# Reading a designed interface, one mutation at a time

The target was a PEGA domain-containing protein from Desulfovibrionaceae, possibly a single domain of it. The structures and the rankings alike were computed; nothing here was measured.

Target sequence: MKPIFCIMAMTAFFLTGCQAARQTIPVSTNPSGAMVYADGAQICISPCSVKLERRSDHLITLLKDGYEQEDVTIVRRFKPDKALRDGIFTGVFKGGNSEEIGPQIAQEIAKEMDKQERSGEAYELRPTILTITLQPKIY

Starting binder sequence: SKELEEKTIKFLNQVSGILEYTYVFIDYYLKYGDGDNVIDEIKDLLETTIKYISEITTEYIKAVEDIQ

A model of the two together, with the target as the first chain:
């Protein structure tokens, strides 16, 4: 594997992938020491945090020997930035554009909304914290 | 009067622009939102829209009175 190819590949990945909005969700269990999986990938041992992109739902799986498996769905919710949503009202009333042309402003807001939707910034993951009591297996 | 006509056209364009913007944002909520959360967000957006239309209506009435 040539070092120039690896550097170019890392640079391209960095430029295309580093804009995704992510959310950190703390995960704790009782008892502690559960293996935490996110979307099938092994991440950490509780207590720990998982960092998830905000544009999709996720499945968290908790495994600990002697305990029932727990599966928790993390759901995305559309929660756009209210400053962006309300920006035209402020611009129309309090900005220097009291003679504002509304359709042009609406088009600029729509462009920013599309950008925030694509990046995941327009979404929030829920729940924001996981606290799970594991159930012992019954044989 | 010409001044009144200009102020009235400006006011109507502001109201029309605010309503077009609100319509676009409702489309985003309906396209990407889910459940009861989206309904609450649409209600909040409409309340905000009504508030700002009321404010520019008050300013328009005051501006018309100042012409008289």
């Amino acid at each position: 594997m040539k070092p120039i190819f690896c550097i170019m590949a890392m640079t391209a990945f960095f430029l295309t992938g580093c804009q995704a909005a992510r959310q950190t969700i703390p995960v704790s269990t009782n008892p502690s020491g559960a293996m935490v999986y996110a979307d099938g990938a092994q991440i950490c041992i509780s207590p720990c945090s998982v960092k998830l992109e905000r544009r999709s739902d996720h499945l968290i799986t908790l495994l600990k020997d002697g305990y029932e498996q727990e599966d928790v769905t993390i759901v995305r919710r559309f929660k756009p930035d209210k400053a962006l949503r309300d920006g035209i009202f402020t611009g129309v009333f309090k900005g220097g554009n009291s003679e504002e042309i509304g359709p042009q402003i609406a088009q600029e807001i729509a462009k920013e909304m599309d950008k925030q939707e694509r990046s995941g910034e327009a979404y929030e993951l829920r729940p924001t914290i996981l606290t799970i009591t594991l159930q012992p297996k019954i044989y | 009067s010409k001044e009144l006509e200009e102020k009235t056209i400006k006011f109507l364009n502001q109201v029309s622009g605010i309503l077009e913007y609100t319509y676009v944002f409702i489309d985003y909520y309906l396209k990407y939102g889910d459940g009861d959360n989206v309904i609450d967000e649409i209600k909040d957006l409409l309340e905000t829209t009504i508030k700002y239309i009321s404010e520019i209506t008050t300013e328009y009435i005051k501006a018309v009175e100042d012409i008289q």

The starting design was a small protein that laid two helices, joined by a loop, against the target. Helix 1 carried a row of aromatic residues. Tyr21, Phe25, Tyr28, Tyr29 and Tyr32 lay against a surface made by target residues such as Phe78, Pro80, Arg85, Ile109 and Met113, with Ile18 reaching target Phe89. Helix 2 mixed two kinds of contact: Glu41 and Asp44 formed salt bridges with target lysines and Arg85, while Leu45, Thr48, Thr49 and Tyr52 gathered around target Phe89.

Each mutant below was compared with the parent sequence, meaning the best design so far. Before reading past a heading, try to guess how the mutant fared.

## Asp34 to Asn with Thr48 to Lys

For the mutant carrying Asp34 to Asn and Thr48 to Lys, predicted affinity went up, and it became the parent sequence. In the loop, Asp34 had made only marginal contact with target Arg76 and Arg77; the Asn34 side chain hydrogen-bonded to the backbone of target Arg76 and Phe78. On helix 2, Thr48 had touched only target Phe89. Lys48 kept that contact and added a salt bridge to target Asp86, though it also sat near the like charge of Arg85. The opposite charges of Lys48 and Asp86 probably helped, but the two mutations were not separated.

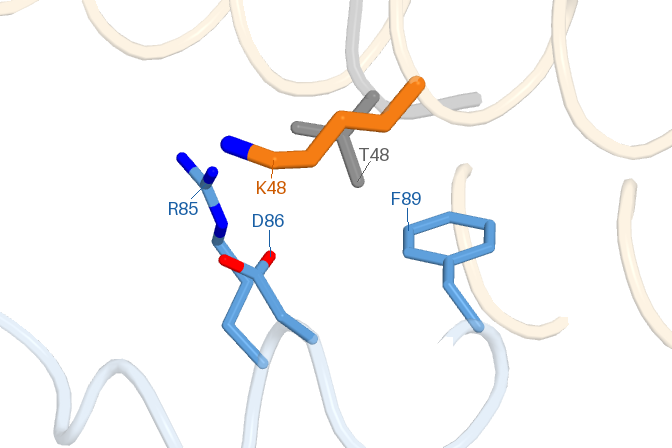
Thr48 to Lys on the binder, with the old side chain in gray, the new one in orange, and target residues Arg85, Asp86 and Phe89 in blue. Here and below, any dashes link polar atoms that lie close in one sampled model; the text counts only contacts that most of the models share.

## Asn34 to Leu with Leu45 to Glu

With Asn34 to Leu and Leu45 to Glu, the binder was predicted to rank far below the parent sequence, which was kept. The model could not settle on a placement for this mutant, so there were no new contacts to read. In the parent, loop residue Asn34 hydrogen-bonded to the target backbone and Leu45, on helix 2, packed against target Arg85 and Phe89. Leucine cannot make Asn34's side-chain hydrogen bonds, and glutamate puts a charge where a greasy residue had been. Either change could have been responsible.

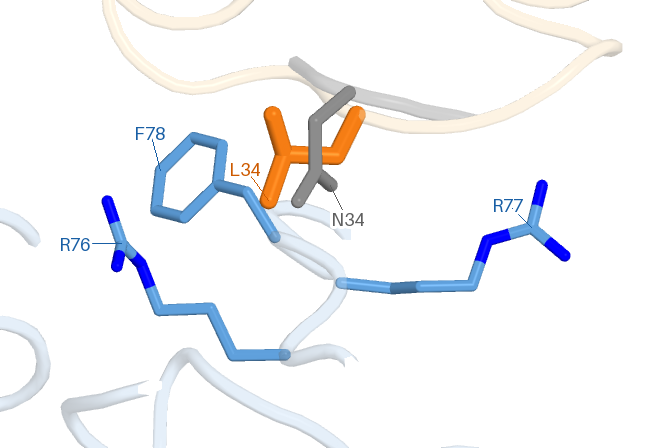
Asn34 to Leu on the binder, with target residues Arg76, Arg77 and Phe78.

## Tyr52 to Ile with Glu55 to Ile

When Tyr52 to Ile and Glu55 to Ile were applied, contact with the target was expected to weaken greatly, and the parent sequence stayed in place. Both residues sat on helix 2. Tyr52 had packed against target Phe89, while Glu55 had no lasting contact with the target. No reliable bound arrangement emerged for the mutant. One possible reason is that the pair replaced a polar aromatic and a charge with two purely greasy side chains, but the contacts cannot confirm it.

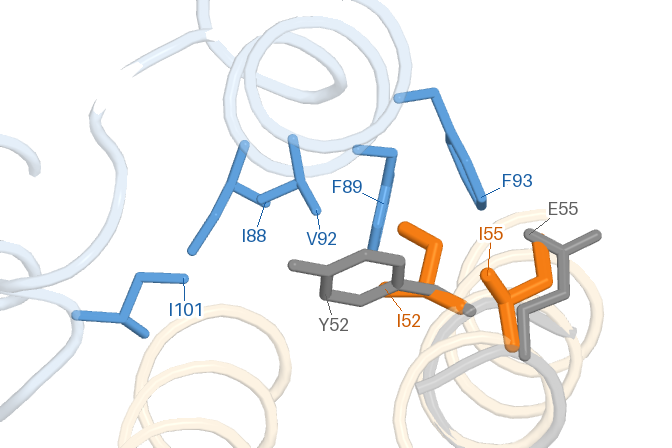
Tyr52 to Ile and Glu55 to Ile, laid onto the earlier design's pose, with target residues Ile88, Phe89, Val92, Phe93 and Ile101.

## Tyr28 to Phe with Tyr32 to Phe

The mutant with Tyr28 to Phe and Tyr32 to Phe had its predicted affinity flagged as up, and it became the new parent sequence. Both mutations removed a hydroxyl from helix 1. Tyr28 had hydrogen-bonded to target Asp114 and to the backbone of Ala110; Phe28 lost both bonds but still packed on target Phe78, Met113 and Asp114. Phe32 kept its predecessor's contacts with Phe78 and Glu117. Perhaps the ring mattered more than the hydroxyl in this largely greasy patch, though the mutations were tested only together.

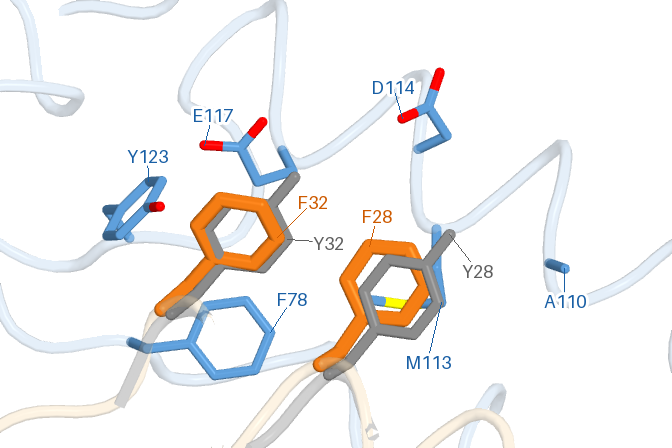
Tyr28 to Phe and Tyr32 to Phe on the binder, with target residues Phe78, Ala110, Met113, Asp114, Glu117 and Tyr123.

## Tyr29 to Trp

With Tyr29 to Trp, the binder was predicted to rank far below the parent sequence, which was retained. Tyr29, on helix 1, had packed on target Phe78, Pro80 and Arg85 and hydrogen-bonded to Arg85. Trp29 still reached Phe78 and Pro80 but lost both interactions with Arg85. Its larger ring apparently did not make up for the missing hydrogen bond. Farther off, Glu41 also lost a salt bridge with target Lys82.

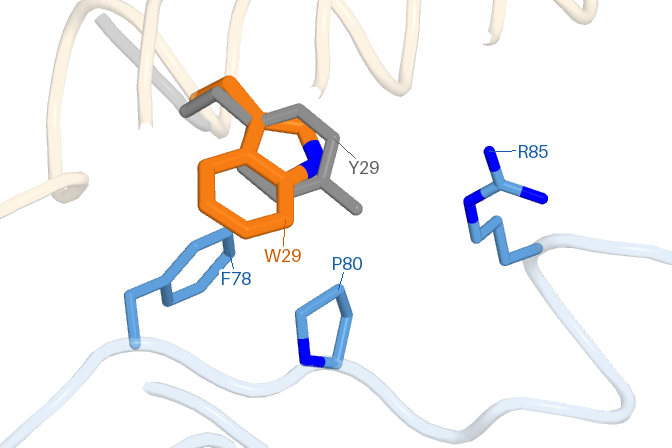
Tyr29 to Trp on the binder, with target residues Phe78, Pro80 and Arg85.

## Glu20 to Lys with Phe32 to Trp

When Glu20 to Lys and Phe32 to Trp were applied, contact with the target was expected to weaken by a large margin. The parent sequence was unchanged. In it, Glu20 packed on target Pro103 and Phe32 on target Phe78 and Glu117, both from helix 1. The mutant had no dependable placement. It combined a reversed charge with a bulkier aromatic, and nothing here shows which did the damage.

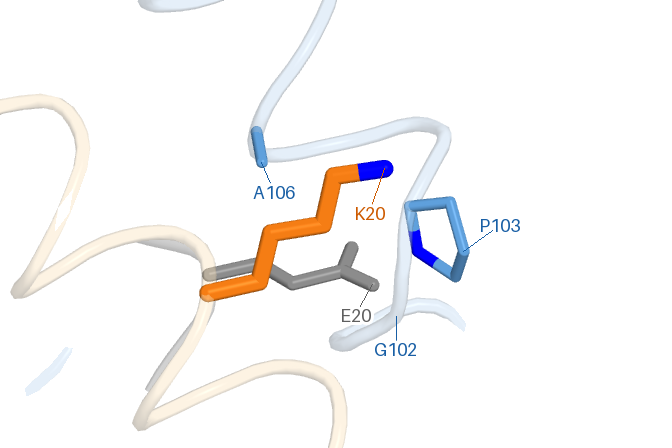
Glu20 to Lys, laid onto the earlier design's pose, with target residues Gly102, Pro103 and Ala106.

## Tyr52 to Lys

For the Tyr52 to Lys mutant, predicted affinity was up, and this mutation was carried into the parent sequence. Tyr52 had packed on target Phe89 from helix 2, and Lys52 did the same. Lysine has a long, partly greasy chain ending in a charge, so it could plausibly cover Phe89 while staying compatible with water. On helix 1, Gln14 also gained a contact with target Ile101.

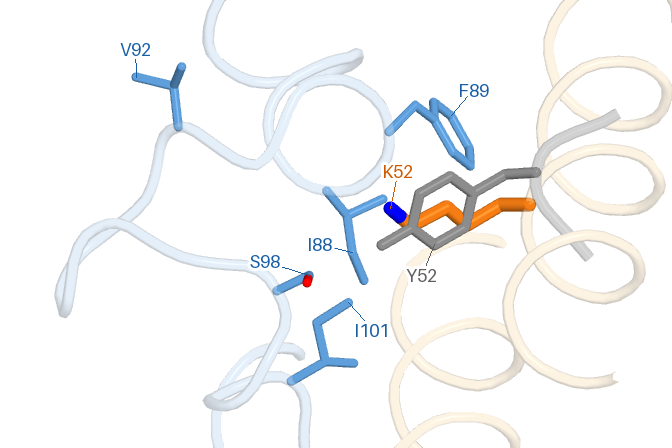
Tyr52 to Lys on the binder, with target residues Ile88, Phe89, Val92, Ser98 and Ile101.

## Tyr29 to Trp, with Lys52 in the parent

With Tyr29 to Trp in this background, the binder was again predicted to rank far below the parent sequence, which stood. Tyr29 still packed on target Phe78, Pro80 and Arg85 and hydrogen-bonded to Arg85. This time the mutant could not be placed with any confidence. The lost tyrosine hydroxyl is again a plausible cause, but there were no mutant contacts to test the idea.

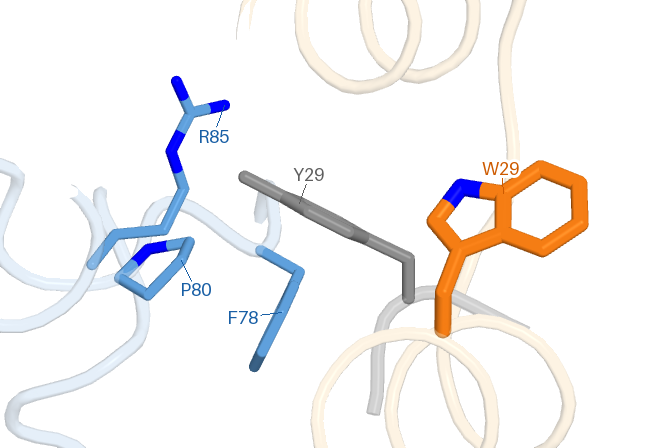
Tyr29 to Trp, laid onto the earlier design's pose, with target residues Phe78, Pro80 and Arg85.

## Asn37 to Glu

When Asn37 to Glu was applied, contact with the target was expected to strengthen, and the mutant became the parent sequence. Asn37, in the loop, had only grazed target Arg77. Glu37 formed a salt bridge with target Lys79, a natural match of opposite charges and the likeliest reason for the gain. Nearby, Phe32 added packing on target Tyr123 and a hydrogen bond from its own backbone to Arg76, while Glu41 gave up a salt bridge with target Lys82.

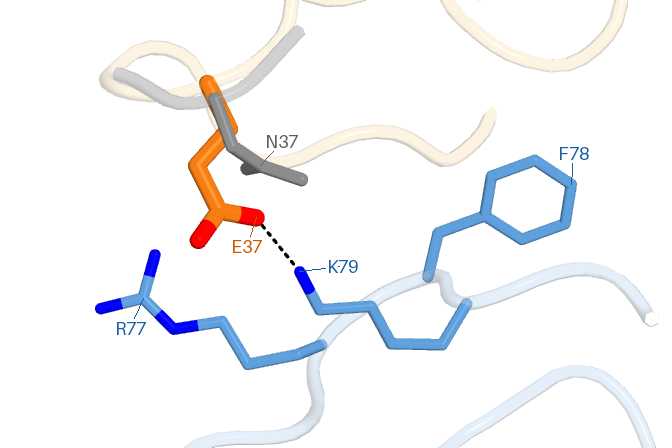
Asn37 to Glu on the binder, with target residues Arg77, Phe78 and Lys79.

## Phe25 to Leu with Tyr29 to Trp

The mutant with Phe25 to Leu and Tyr29 to Trp had its predicted affinity flagged as down, so the parent sequence remained. Phe25 had packed on target Leu84, Arg85, Ile109 and Met113 from helix 1; the smaller Leu25 kept only Arg85 and Met113. Trp29 held on to Phe78 and Pro80 but lost the hydrogen bond to Arg85. Glu41 and Asp44 lost their salt bridges with Arg85 as well. Weaker engagement of Arg85 may explain the drop, with the two mutations' shares unknown.

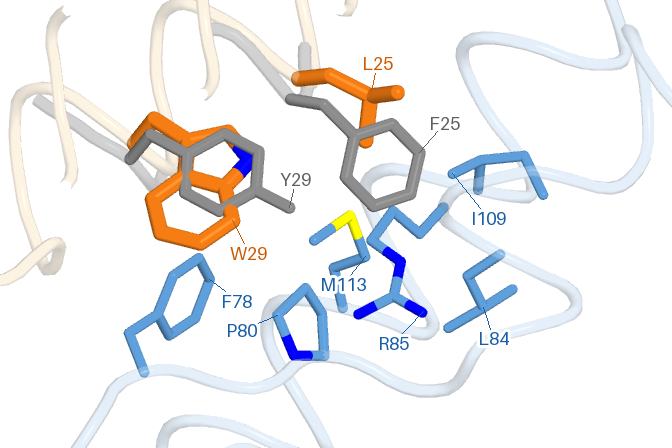
Phe25 to Leu and Tyr29 to Trp on the binder, with target residues Phe78, Pro80, Leu84, Arg85, Ile109 and Met113.

## Tyr21 to Ala with Tyr29 to Trp

With Tyr21 to Ala and Tyr29 to Trp, the binder was predicted to rank below the parent sequence, which was kept. Tyr21, on helix 1, had hydrogen-bonded to the backbone of target Leu84 and packed on Arg85, Ile88, Ile105 and Ile109. Ala21 touched only Ile88 and Ala106. Trp29 again lacked the hydrogen bond to Arg85. Alanine is too small to replace tyrosine's reach, but this pair could not show how much that mattered.

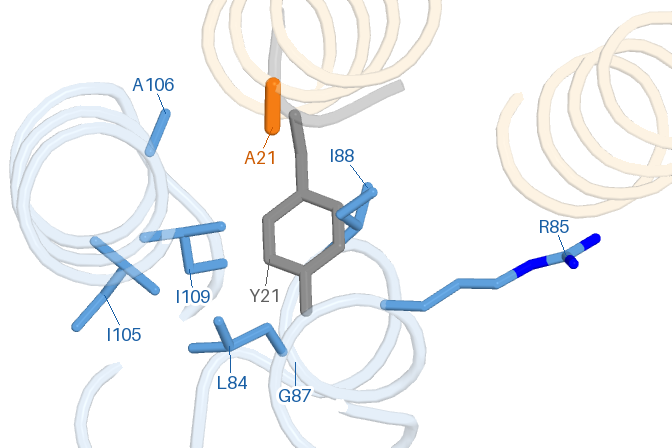
Tyr21 to Ala on the binder, with target residues Leu84, Arg85, Gly87, Ile88, Ile105, Ala106 and Ile109.

## Tyr29 to Trp, with Glu37 in the parent

When Tyr29 to Trp was applied to this parent sequence, contact with the target was expected to weaken greatly, and the mutation was not carried forward. Trp29 kept the packing on target Phe78 and Pro80 and lost only the hydrogen bond to Arg85. Elsewhere on helix 2, Leu45 lost its contact with Arg85 and Thr49 its contact with Phe89. The missing hydrogen bond fits the result, though it may not account for its full size.

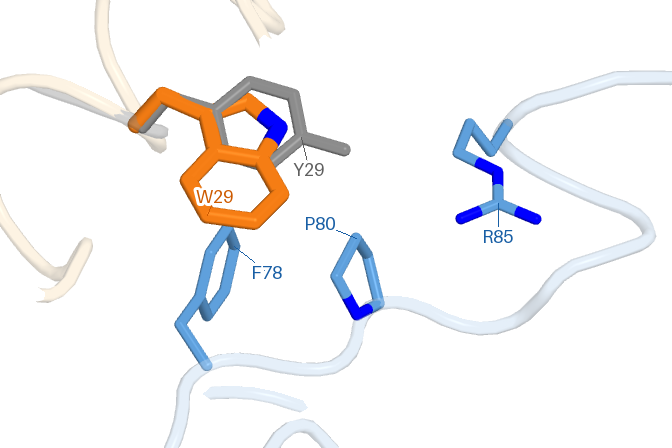
Tyr29 to Trp on the binder, with target residues Phe78, Pro80 and Arg85.

## Ile18 to Leu with Asp44 to Ser

For the mutant with Ile18 to Leu and Asp44 to Ser, predicted affinity went down, and the parent sequence held. On helix 1, Leu18 kept Ile18's contacts with target Ile88 and Ile101 and added Phe89. On helix 2, Asp44 had formed a salt bridge with target Arg85 despite lying near the like charge of Asp86; Ser44 had no stable contact. Losing the charge that paired with Arg85 is a reasonable suspect, but the mutations came together.

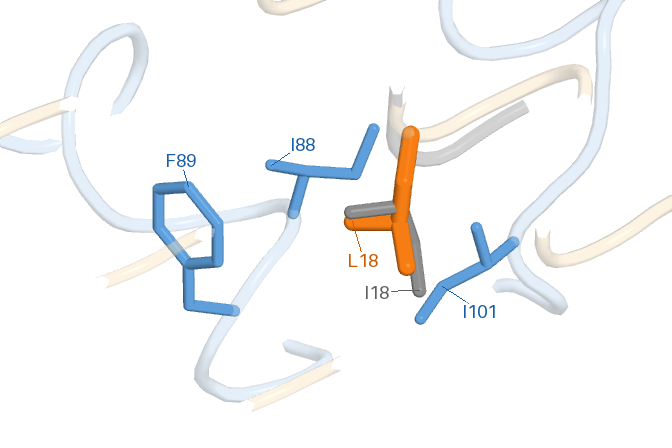
Ile18 to Leu on the binder, with target residues Ile88, Phe89 and Ile101.

## Leu45 to Tyr with Lys48 to Ile

With Leu45 to Tyr and Lys48 to Ile, the binder was predicted to rank far below the parent sequence, which was retained. Both sat on helix 2. Tyr45 kept Leu45's packing on target Arg85 and Phe89 and added a hydrogen bond to the backbone of Arg85. Ile48 still packed on Phe89 but, being uncharged, lost the salt bridge with Asp86. Asp44 also lost its salt bridge with Arg85. The lost charge pairing may have outweighed the new hydrogen bond.

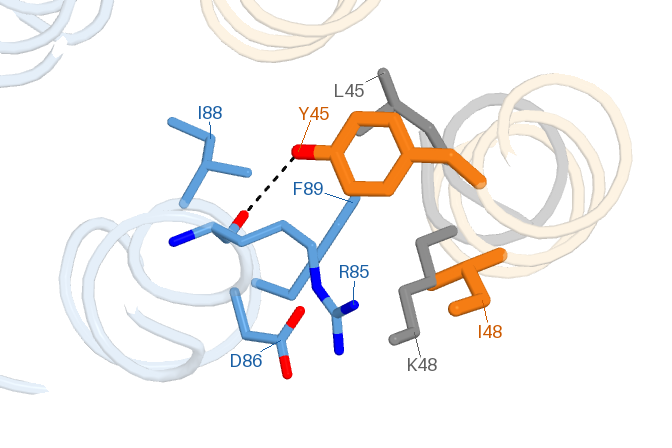
Leu45 to Tyr and Lys48 to Ile on the binder, with target residues Arg85, Asp86, Ile88 and Phe89.

## Asn34 to Leu

When Asn34 to Leu was applied alone, contact with the target was expected to weaken greatly, and the parent sequence stayed. Asn34 had hydrogen-bonded to the backbone of target Arg76 and Phe78 and packed on Arg77. With Leu34, the model found no trustworthy bound arrangement. Leucine has no polar group to replace those hydrogen bonds, which probably mattered.

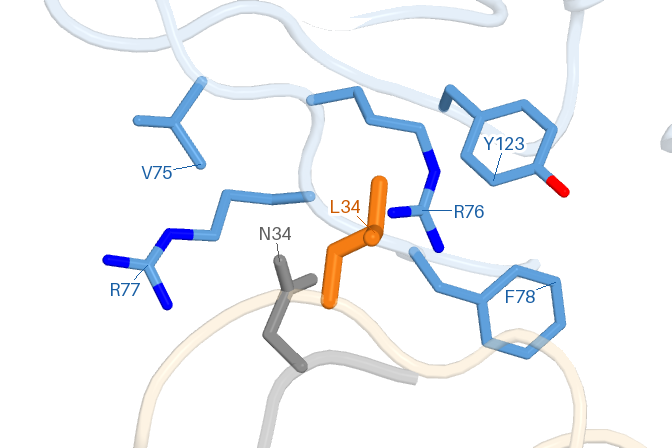
Asn34 to Leu, laid onto the earlier design's pose, with target residues Val75, Arg76, Arg77, Phe78 and Tyr123.

## Lys10 to Gln with Asp44 to Ser

The mutant with Lys10 to Gln and Asp44 to Ser had its predicted affinity flagged as down, leaving the parent sequence as it was. Residue 10, on helix 1, had no lasting target contact before or after. Ser44 again lost the salt bridge with target Arg85. That loss is the clearer candidate, although Lys10 was never changed alone.

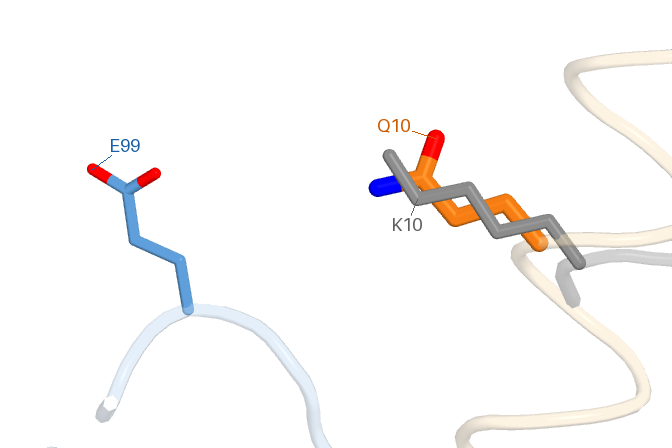
Lys10 to Gln on the binder, with target residue Glu99.

## Lys10 to Glu with Glu41 to Phe

With Lys10 to Glu and Glu41 to Phe, the binder was predicted to rank far below the parent sequence, which was kept. Residue 10 again lacked a stable contact. On helix 2, Glu41 had formed a salt bridge with target Arg85; Phe41 packed on Arg85, Ile88 and Phe89 instead. The whole binder shifted, and Gln14 and Ile18 lost contacts on helix 1. Extra greasy packing apparently did not repay the lost charge pair and the disturbance.

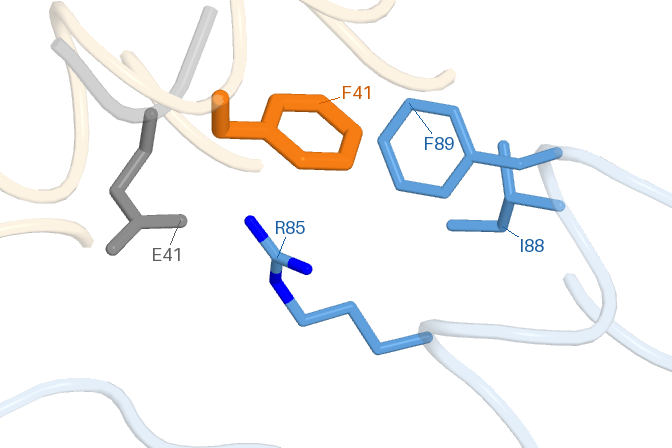
Glu41 to Phe on the binder, with target residues Arg85, Ile88 and Phe89.

## Tyr21 to Ala

When Tyr21 to Ala was applied alone, contact with the target was expected to weaken, and the parent sequence was not replaced. Ala21 lost the hydrogen bond to the backbone of target Leu84 and the packing on Arg85, Ile105 and Ile109, keeping Ile88 and gaining Ala106. Phe25 picked up contacts with Pro80 and Ile88, but these evidently did not compensate for the small side chain.

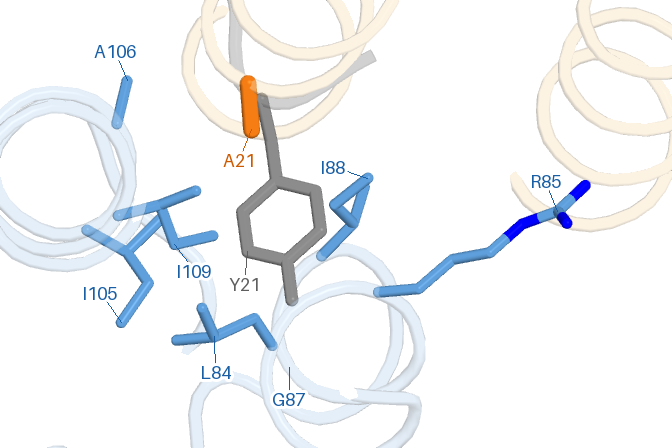
Tyr21 to Ala on the binder, with target residues Leu84, Arg85, Gly87, Ile88, Ile105, Ala106 and Ile109.

## The final design

The best design overall was the Asn37 to Glu mutant, which was predicted to rank far above the start. It carried Asn34, Lys48, Phe28, Phe32, Lys52 and Glu37.

Final binder sequence: SKELEEKTIKFLNQVSGILEYTYVFIDFYLKFGNGDEVIDEIKDLLEKTIKKISEITTEYIKAVEDIQ

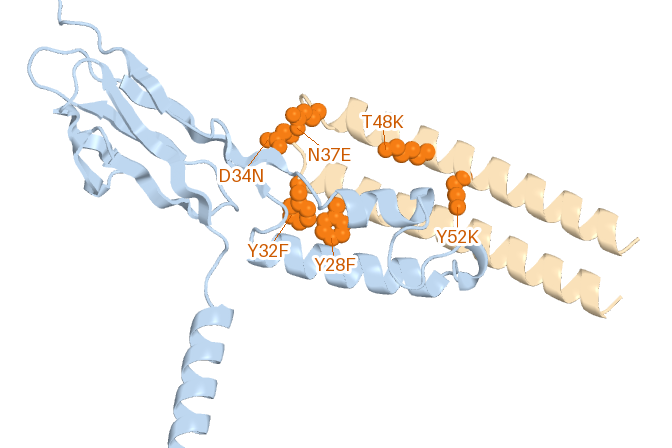
The whole final complex, with the target in pale blue, the binder in pale orange, and the side chains that differ from the start as orange spheres.

## What this target wants from a binder

The predictions favored an aromatic face on helix 1. Tyrosine was preferred at 21, where alanine alone did worse, and at 29, where tryptophan lost every time, alone or paired. Phenylalanine at 28 and 32 was favored as a pair. Phe25 covered a broad greasy patch, but its own importance was not isolated.

In the loop, the predictions favored a polar side chain at 34 that can hydrogen-bond to the target backbone; leucine there should be avoided. A negative charge at 37 suited target Lys79.

Helix 2 worked best with greasy contact on target Phe89 and charges matched to their neighbors. Lysine suited position 52, and probably 48, where it faced Asp86. Acidic residues at 41 and 44 paired with Arg85, and replacing them coincided with losses, though always alongside another mutation. Leu45 is also best left alone, with the same doubt. The broad caution is against trading a matched charge or hydrogen bond for greasy bulk: here, added packing alone was rarely predicted to pay for it.